User: The target is an Asp23/Gls24 family envelope stress response protein from Actinomycetota.

Target sequence: MKDDLKGEGVEISREAVATLAAQAASAVPGVAACQQKTVESITSRVKREFVHKGVKVEREDGSYRLSVYLRVCYGVNLPSLAYEVARKVKDYVEGLTEVAVDEVEVVIEDVEMPD

Starting nanobody, numbered sequentially: QVQLVESGGGLVQPGGSLRLSCVASGFTAEDIYDGGMGWFRQAPGKEREGLSRISSSPSGYTSYSDSVKGRFTISRDNAKNTVYLQMNSLKPEDTAVYYCARSSFNSKTYIYRTYWGQGTQVTVSS

This is the structural model for those sequences.
């Protein structure tokens, strides 16, 4: 798996990059899910094939620009959580793809209310 | 518009010194300064190499790669939004394009972005 990503060094699929980013985002405490809302969000923001597992991937001039769509737990400090997600996504994707990630945008789409 | 502009490069003899400057502009109060500013270089045919970093906190600590430790010193002047790299005891192998970089997180937009300068050439030659 890891070798396959490196073996594709020039042309790593956007789906693979999105999967890596979603894994990193989901590991951050306070993230309930990494996905777009099923209703309207896909139509109003990105085309479906560019958004995979709640991550939009753009490639510009040899680097990635990512948008990560999150559902977060109630009561989290939003700016702090968004910062941690963005930093971990950048580090994880760069470490596994060896392609620079020059931008990570975090979009909070929903808050999971406590039971 | 966020910009980083390097200056201070040039031709210098082995053993000489140069001071590079990197001026940053266009950042707002919502930008969280993450991990400070850093200096990198890229020699022809080589990968870009990290050299030094200075943290953004008031007590600011510095770090250096082994290749430049003891010869290069990073510093900053927050009033001028400027970071410096003092390069002493220069060697021909220090010849490269030198870049500054800054990563910042904007707490209003939730965008984490790395900004790079255009680079300044340093040539160490007789």

Every structure and effect here is predicted, and none is measured.

The first candidate has R113→N and T114→S in the binder's CDR3. What happens?

Advisor: R113 forms a salt bridge with target E103, while T114 hydrogen-bonds to target K90 and pairs backbones with target D102. Predicted affinity falls sharply. No reliable binding arrangement emerges, perhaps partly because neutral asparagine cannot keep the salt bridge.

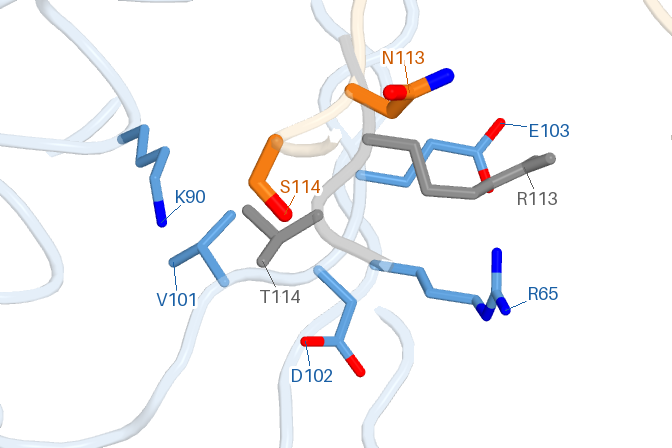
R113→N and T114→S, with old side chains gray, new ones orange, and target residues including K90, D102 and E103 blue. Here and below, any dashes link polar atoms that lie close in one sampled model; only those that persist from model to model count as bonds in the text.

User: What about T109→R, also in CDR3?

Advisor: T109 only grazes target V106. Predicted affinity is essentially unchanged, so the starting design stays. Arginine grazes the same residue, apparently finding no partner for its charge.

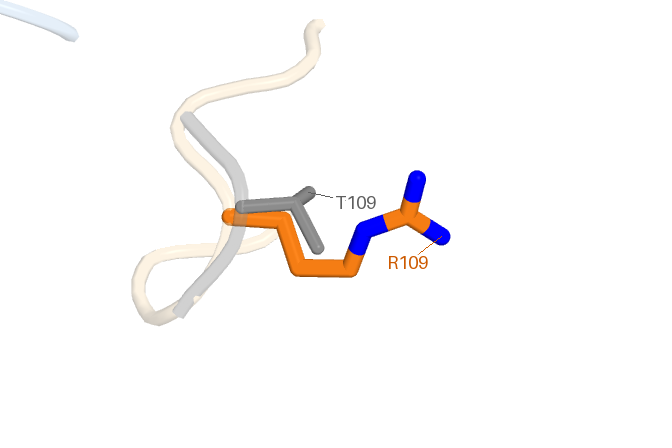
T109→R, with no target residue close enough to show.

User: And S57→D in CDR2, with S107→P and K108→R in CDR3?

Advisor: S107 brushes target P79, and the other two have no lasting target contact. The set is expected to enhance affinity and is carried forward. Their contacts stay the same and do not explain the gain, though proline might stiffen the loop.

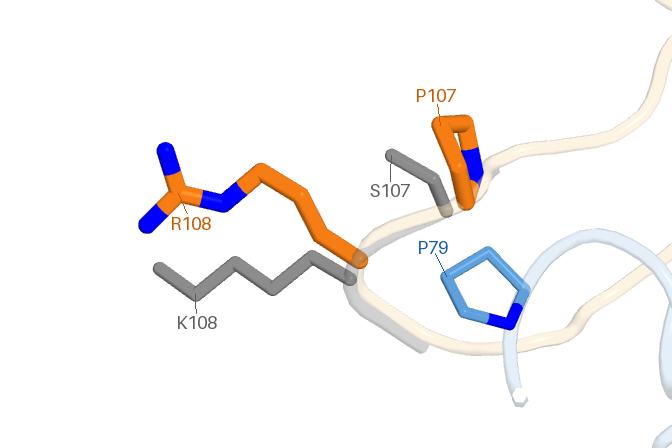
S107→P and K108→R, shown with target P79.

User: What does G35→F do in CDR1?

Advisor: G35 lightly touches Y83 on the target's helix. The substitution is predicted to destabilize the complex greatly. Phenylalanine packs against Y83, but binder D34 loses its backbone hydrogen bond to that tyrosine, suggesting that the bulky ring displaces the loop.

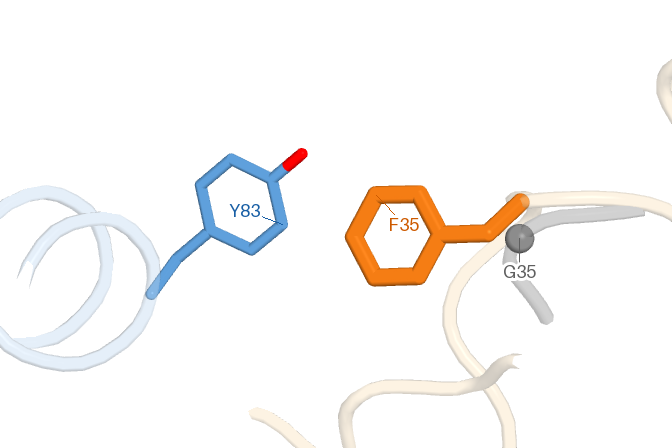
G35→F beside target Y83, with the old binder laid onto the new pose.

User: How about R53→S in CDR2, with F105→H and R113→K in CDR3?

Advisor: R53 and R113 form salt bridges with target D91 and E103, respectively, and F105 rests against target A82 and Y83. The predicted effect is negative. The binder sits differently, with S53 and H105 making no steady contact and K113 lying against target E105. Losing both charge pairs and the ring's packing plausibly accounts for this.

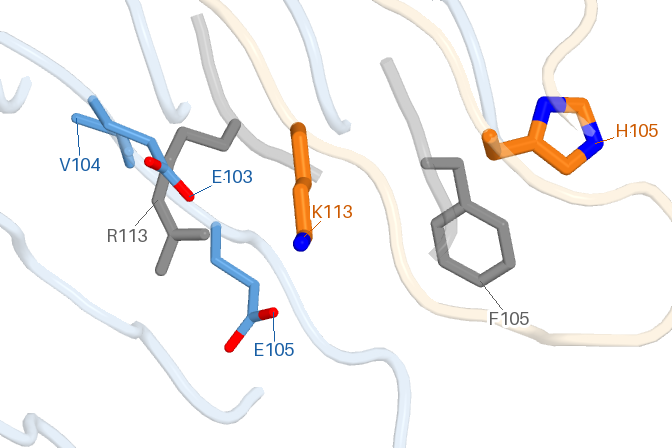
R113→K and F105→H with target E103, V104 and E105, the old binder overlaid on the new pose.

User: What if D34→F in CDR1 accompanies F105→Y and I111→L in CDR3?

Advisor: D34's backbone bonds to target Y83, F105 contacts target A82 and Y83, and I111 lies across target E103 and E105. This candidate is expected to reduce affinity. Y105 adds hydrogen bonds to the backbone of target P79 and Y83, and L111 keeps isoleucine's partners, but F34 disengages. Binder F40, E47 and T114 also lose contacts with target A100, R59 and V101, respectively, which may outweigh the additions.

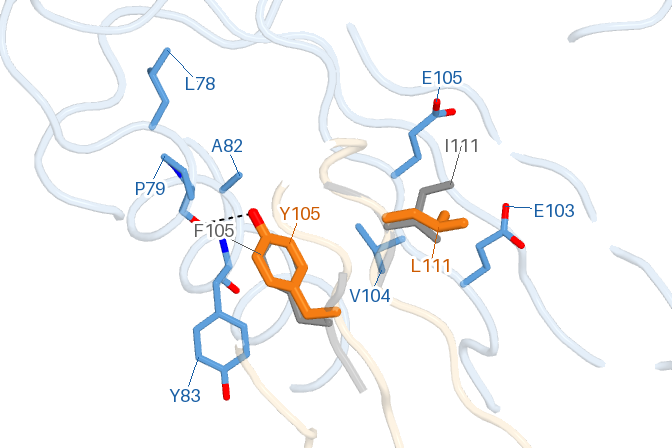
F105→Y and I111→L among target P79, A82, Y83, E103 and E105.

User: What comes of F105→I with Y112→I?

Advisor: Both rings meet the target's helix, F105 at A82 and Y83, and Y112 at Y83, A86, R87 and K90. Y112 also pairs backbones with target V104. The predicted effect is strongly negative. The binder cannot be placed reliably, possibly because two smaller, branched side chains cover the helix poorly.

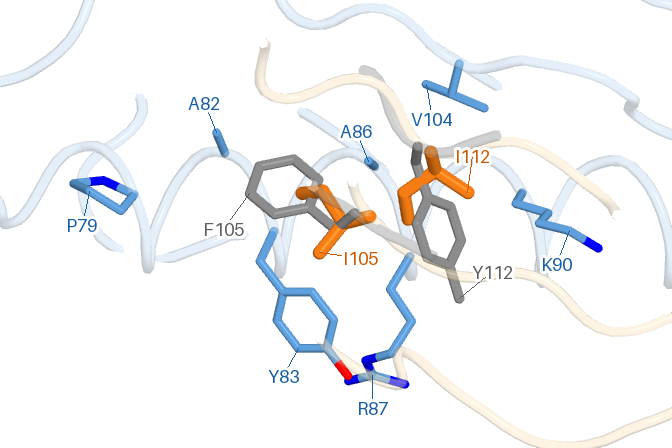
F105→I and Y112→I with target A82, Y83, A86, R87 and K90.

User: And Y33→G in CDR1 with F105→V?

Advisor: Both original residues press against target Y83, and F105 also meets target A82. Predicted affinity falls steeply. There is no dependable model of the new contacts, but removing two aromatic rings around Y83 is a plausible cause.

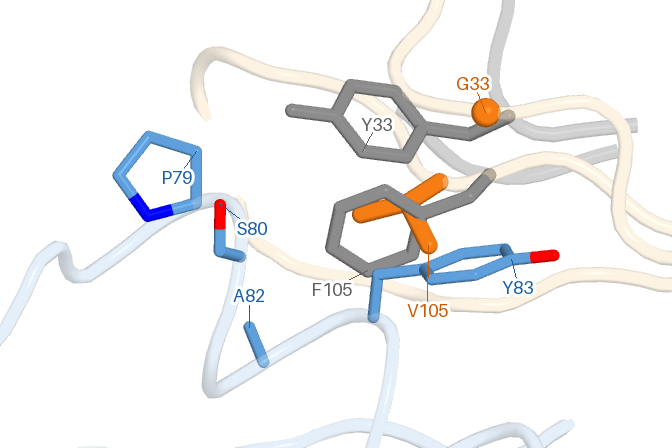
Y33→G and F105→V with target P79, S80, A82 and Y83.

User: How do Y33→A, G35→P and the CDR3 substitution S103→D fare together?

Advisor: Y33 packs against target Y83, G35 grazes it, and S103 brushes target K90. Predicted affinity holds about level, and the candidate is not kept. P35 now packs against Y83 while A33 loses touch, and binder D34, F40 and E47 lose contacts too. Proline's packing may offset those losses.

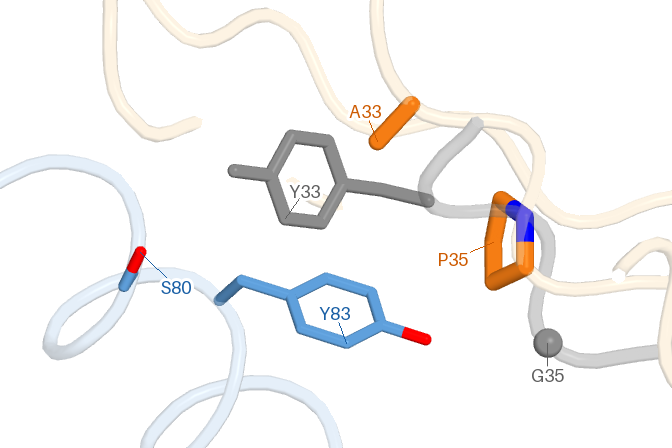
Y33→A and G35→P near target S80 and Y83.

User: What about S103→F with Y110→L, both in CDR3?

Advisor: S103 scarcely reaches target K90. Y110 contacts target L78, P79, A82, V106 and I108, pairing backbones with V106. Predicted affinity rises greatly, making this the best design so far. F103 packs against K90, while L110 keeps A82, V106 and the backbone pairing. In the binder's framework, E47 gains contact with target V99, and R48 packs and pairs backbones with target A100. Covering lysine's hydrocarbon stem may help, though the gain belongs to the pair.

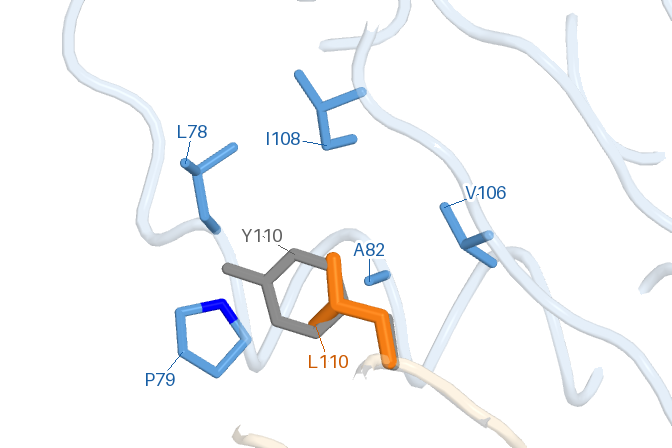
Y110→L among target L78, P79, A82, V106 and I108.

User: What follows from Y112→S, R113→K and T114→H?

Advisor: Y112 contacts the target's helix and V104, R113 pairs with target E103, and T114 bonds to target K90, V101 and D102. The combination is predicted to destabilize the complex. S112 now pairs backbones with target V106, K113 forms a salt bridge with target E105, and H114 pairs with target V104 while touching the helix. The segment appears to slip two residues along the target's strand, perhaps letting histidine fill the space tyrosine vacates.

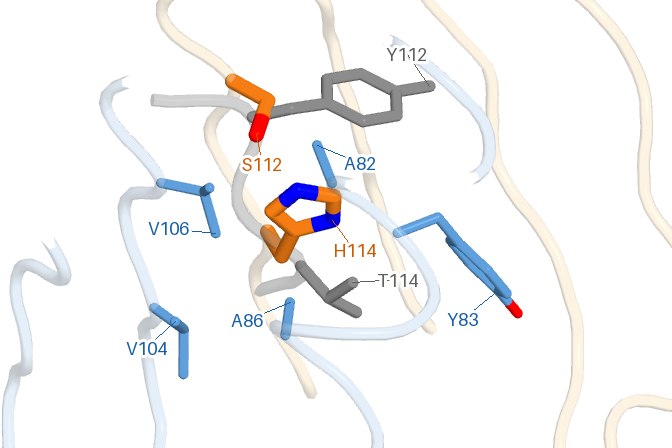
Y112→S and T114→H with target Y83, A86, V104 and V106, the old binder overlaid on the new pose.

User: And T114→N alone?

Advisor: T114 hydrogen-bonds to target K90 and the backbone of target V101 and D102, and packs against D102. The substitution is predicted to stabilize the complex and joins the best design so far. Asparagine keeps the same partners. Elsewhere, binder G50 pairs backbones with target E98, binder S65 touches E98, and binder R53 packs against target D91. A subtle reseating of the nanobody may explain the gain.

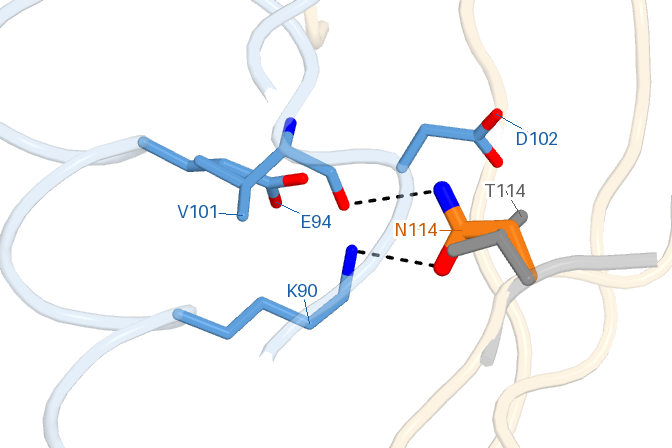
T114→N with target K90, E94, V101 and D102.

User: What do I111→T, Y112→L and N114→T do?

Advisor: I111 lies across target E103 and E105, Y112 spans the target's helix and V104, and N114 bonds to target K90, V101 and D102. They are expected to reduce affinity substantially. No trustworthy pose results, suggesting that together they undermine the segment that pairs with the target's strand.

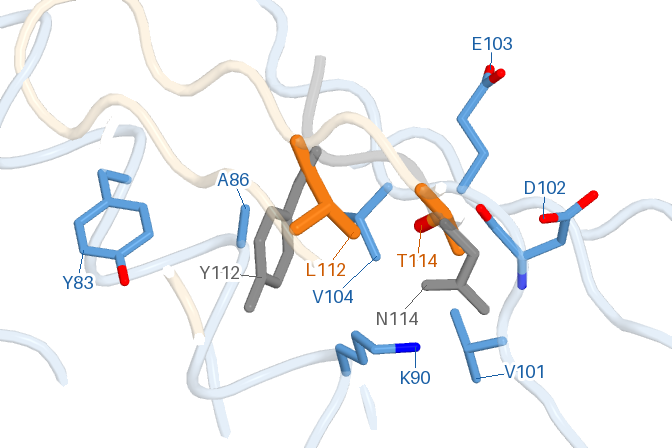
Y112→L and N114→T laid onto the earlier design's pose, with target Y83, K90, D102 and V104.

User: How does F103→L compare?

Advisor: F103 rests against target K90. The predicted effect is large and negative. Leucine still touches K90, and binder R113 gains packing against target E103, but binder G50 and S65 lose their contacts with target E98, and N114 stops packing against target D102. The broad ring may support a seating that leucine cannot.

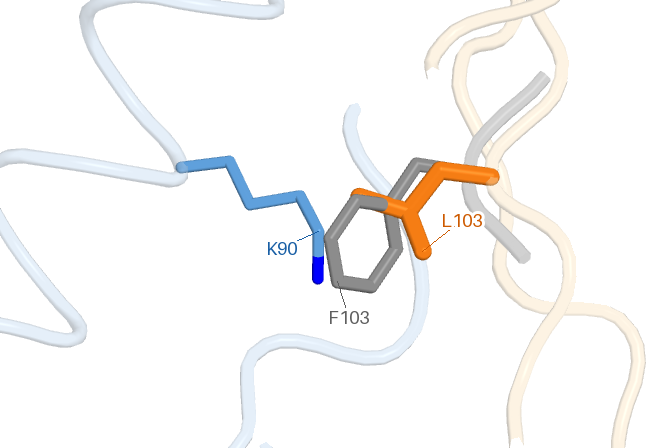
F103→L beside target K90.

User: What about F103→Q, Y112→D and R113→H?

Advisor: F103 covers target K90, Y112 lies along the same helix, and R113 pairs with target E103. Predicted affinity falls far below that of the best design so far. The new contacts are uncertain, but losing two aromatic surfaces and a positive charge probably removes too much support.

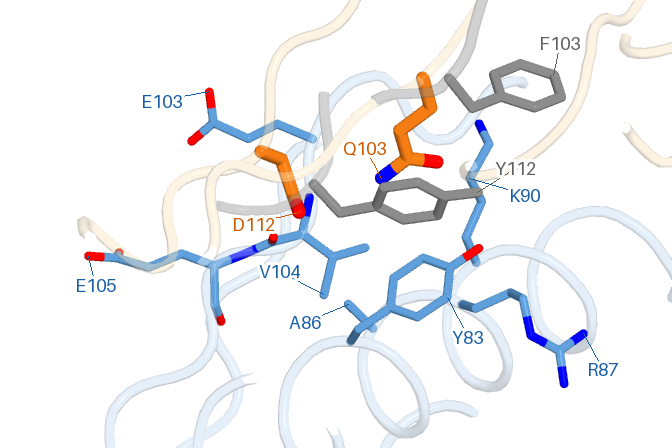
F103→Q and Y112→D laid onto the earlier design's pose, with target Y83, A86, R87 and K90.

User: And Y112→L with N114→T, leaving I111 alone?

Advisor: Y112 packs against target Y83, A86, R87 and K90, and N114 bonds to target K90, V101 and D102. The pair is predicted to destabilize the complex severely, leaving no reliable pose even with I111 intact. Earlier designs dock with T114, so losing the tyrosine is the likelier main cause, though no candidate isolates it.

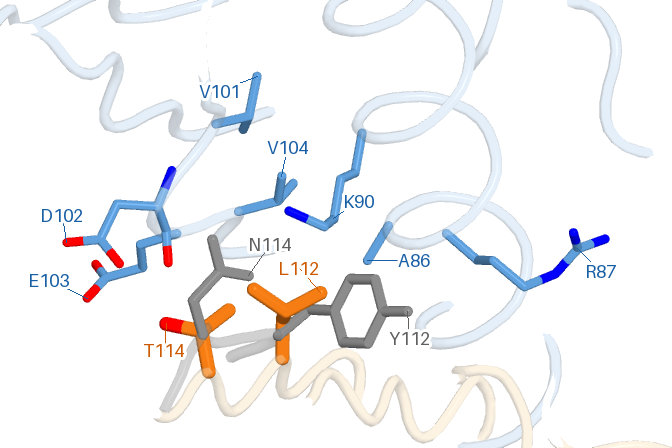
Y112→L and N114→T laid onto the earlier design's pose, with target A86, R87, K90 and D102.

User: Which design comes out best overall?

Advisor: It carries S57→D, S103→F, S107→P, K108→R, Y110→L and T114→N, and its predicted affinity is far above the start's.

Its sequence is: QVQLVESGGGLVQPGGSLRLSCVASGFTAEDIYDGGMGWFRQAPGKEREGLSRISSDPSGYTSYSDSVKGRFTISRDNAKNTVYLQMNSLKPEDTAVYYCARFSFNPRTLIYRNYWGQGTQVTVSS

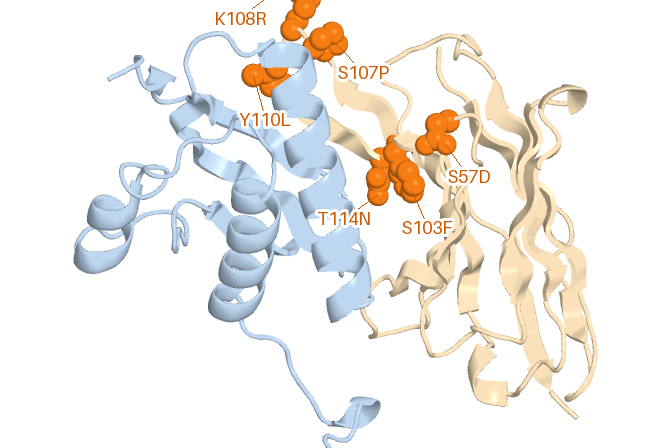
The whole final complex, with the target pale blue, the binder pale orange, and side chains that differ from the start as orange spheres.

User: What does this target want from a binder?

Advisor: The predictions favor a CDR3 whose positions 110, 112 and 114 pair backbones with target V106, V104 and D102. Along that stretch, leucine suffices at 110, isoleucine at 111 covers target E103 and E105, and arginine at 113 complements E103's charge. At 114, asparagine is preferred to threonine.

Against the target's helix, they favor aromatic rings: binder F103 on K90, F105 on A82, Y83 and A86, and Y112 between Y83 and K90. The evidence is most direct at 103, since 105 and 112 change only alongside other positions. Around this core, binder Y33 and D34 engage target Y83, binder R53 forms salt bridges with target D91 and E94, and the framework meets the target's loop from E98 to A100.

The predictions argue against phenylalanine at binder position 35, leucine at 103, and combinations that strip the rings from 105 or 112 or replace R113.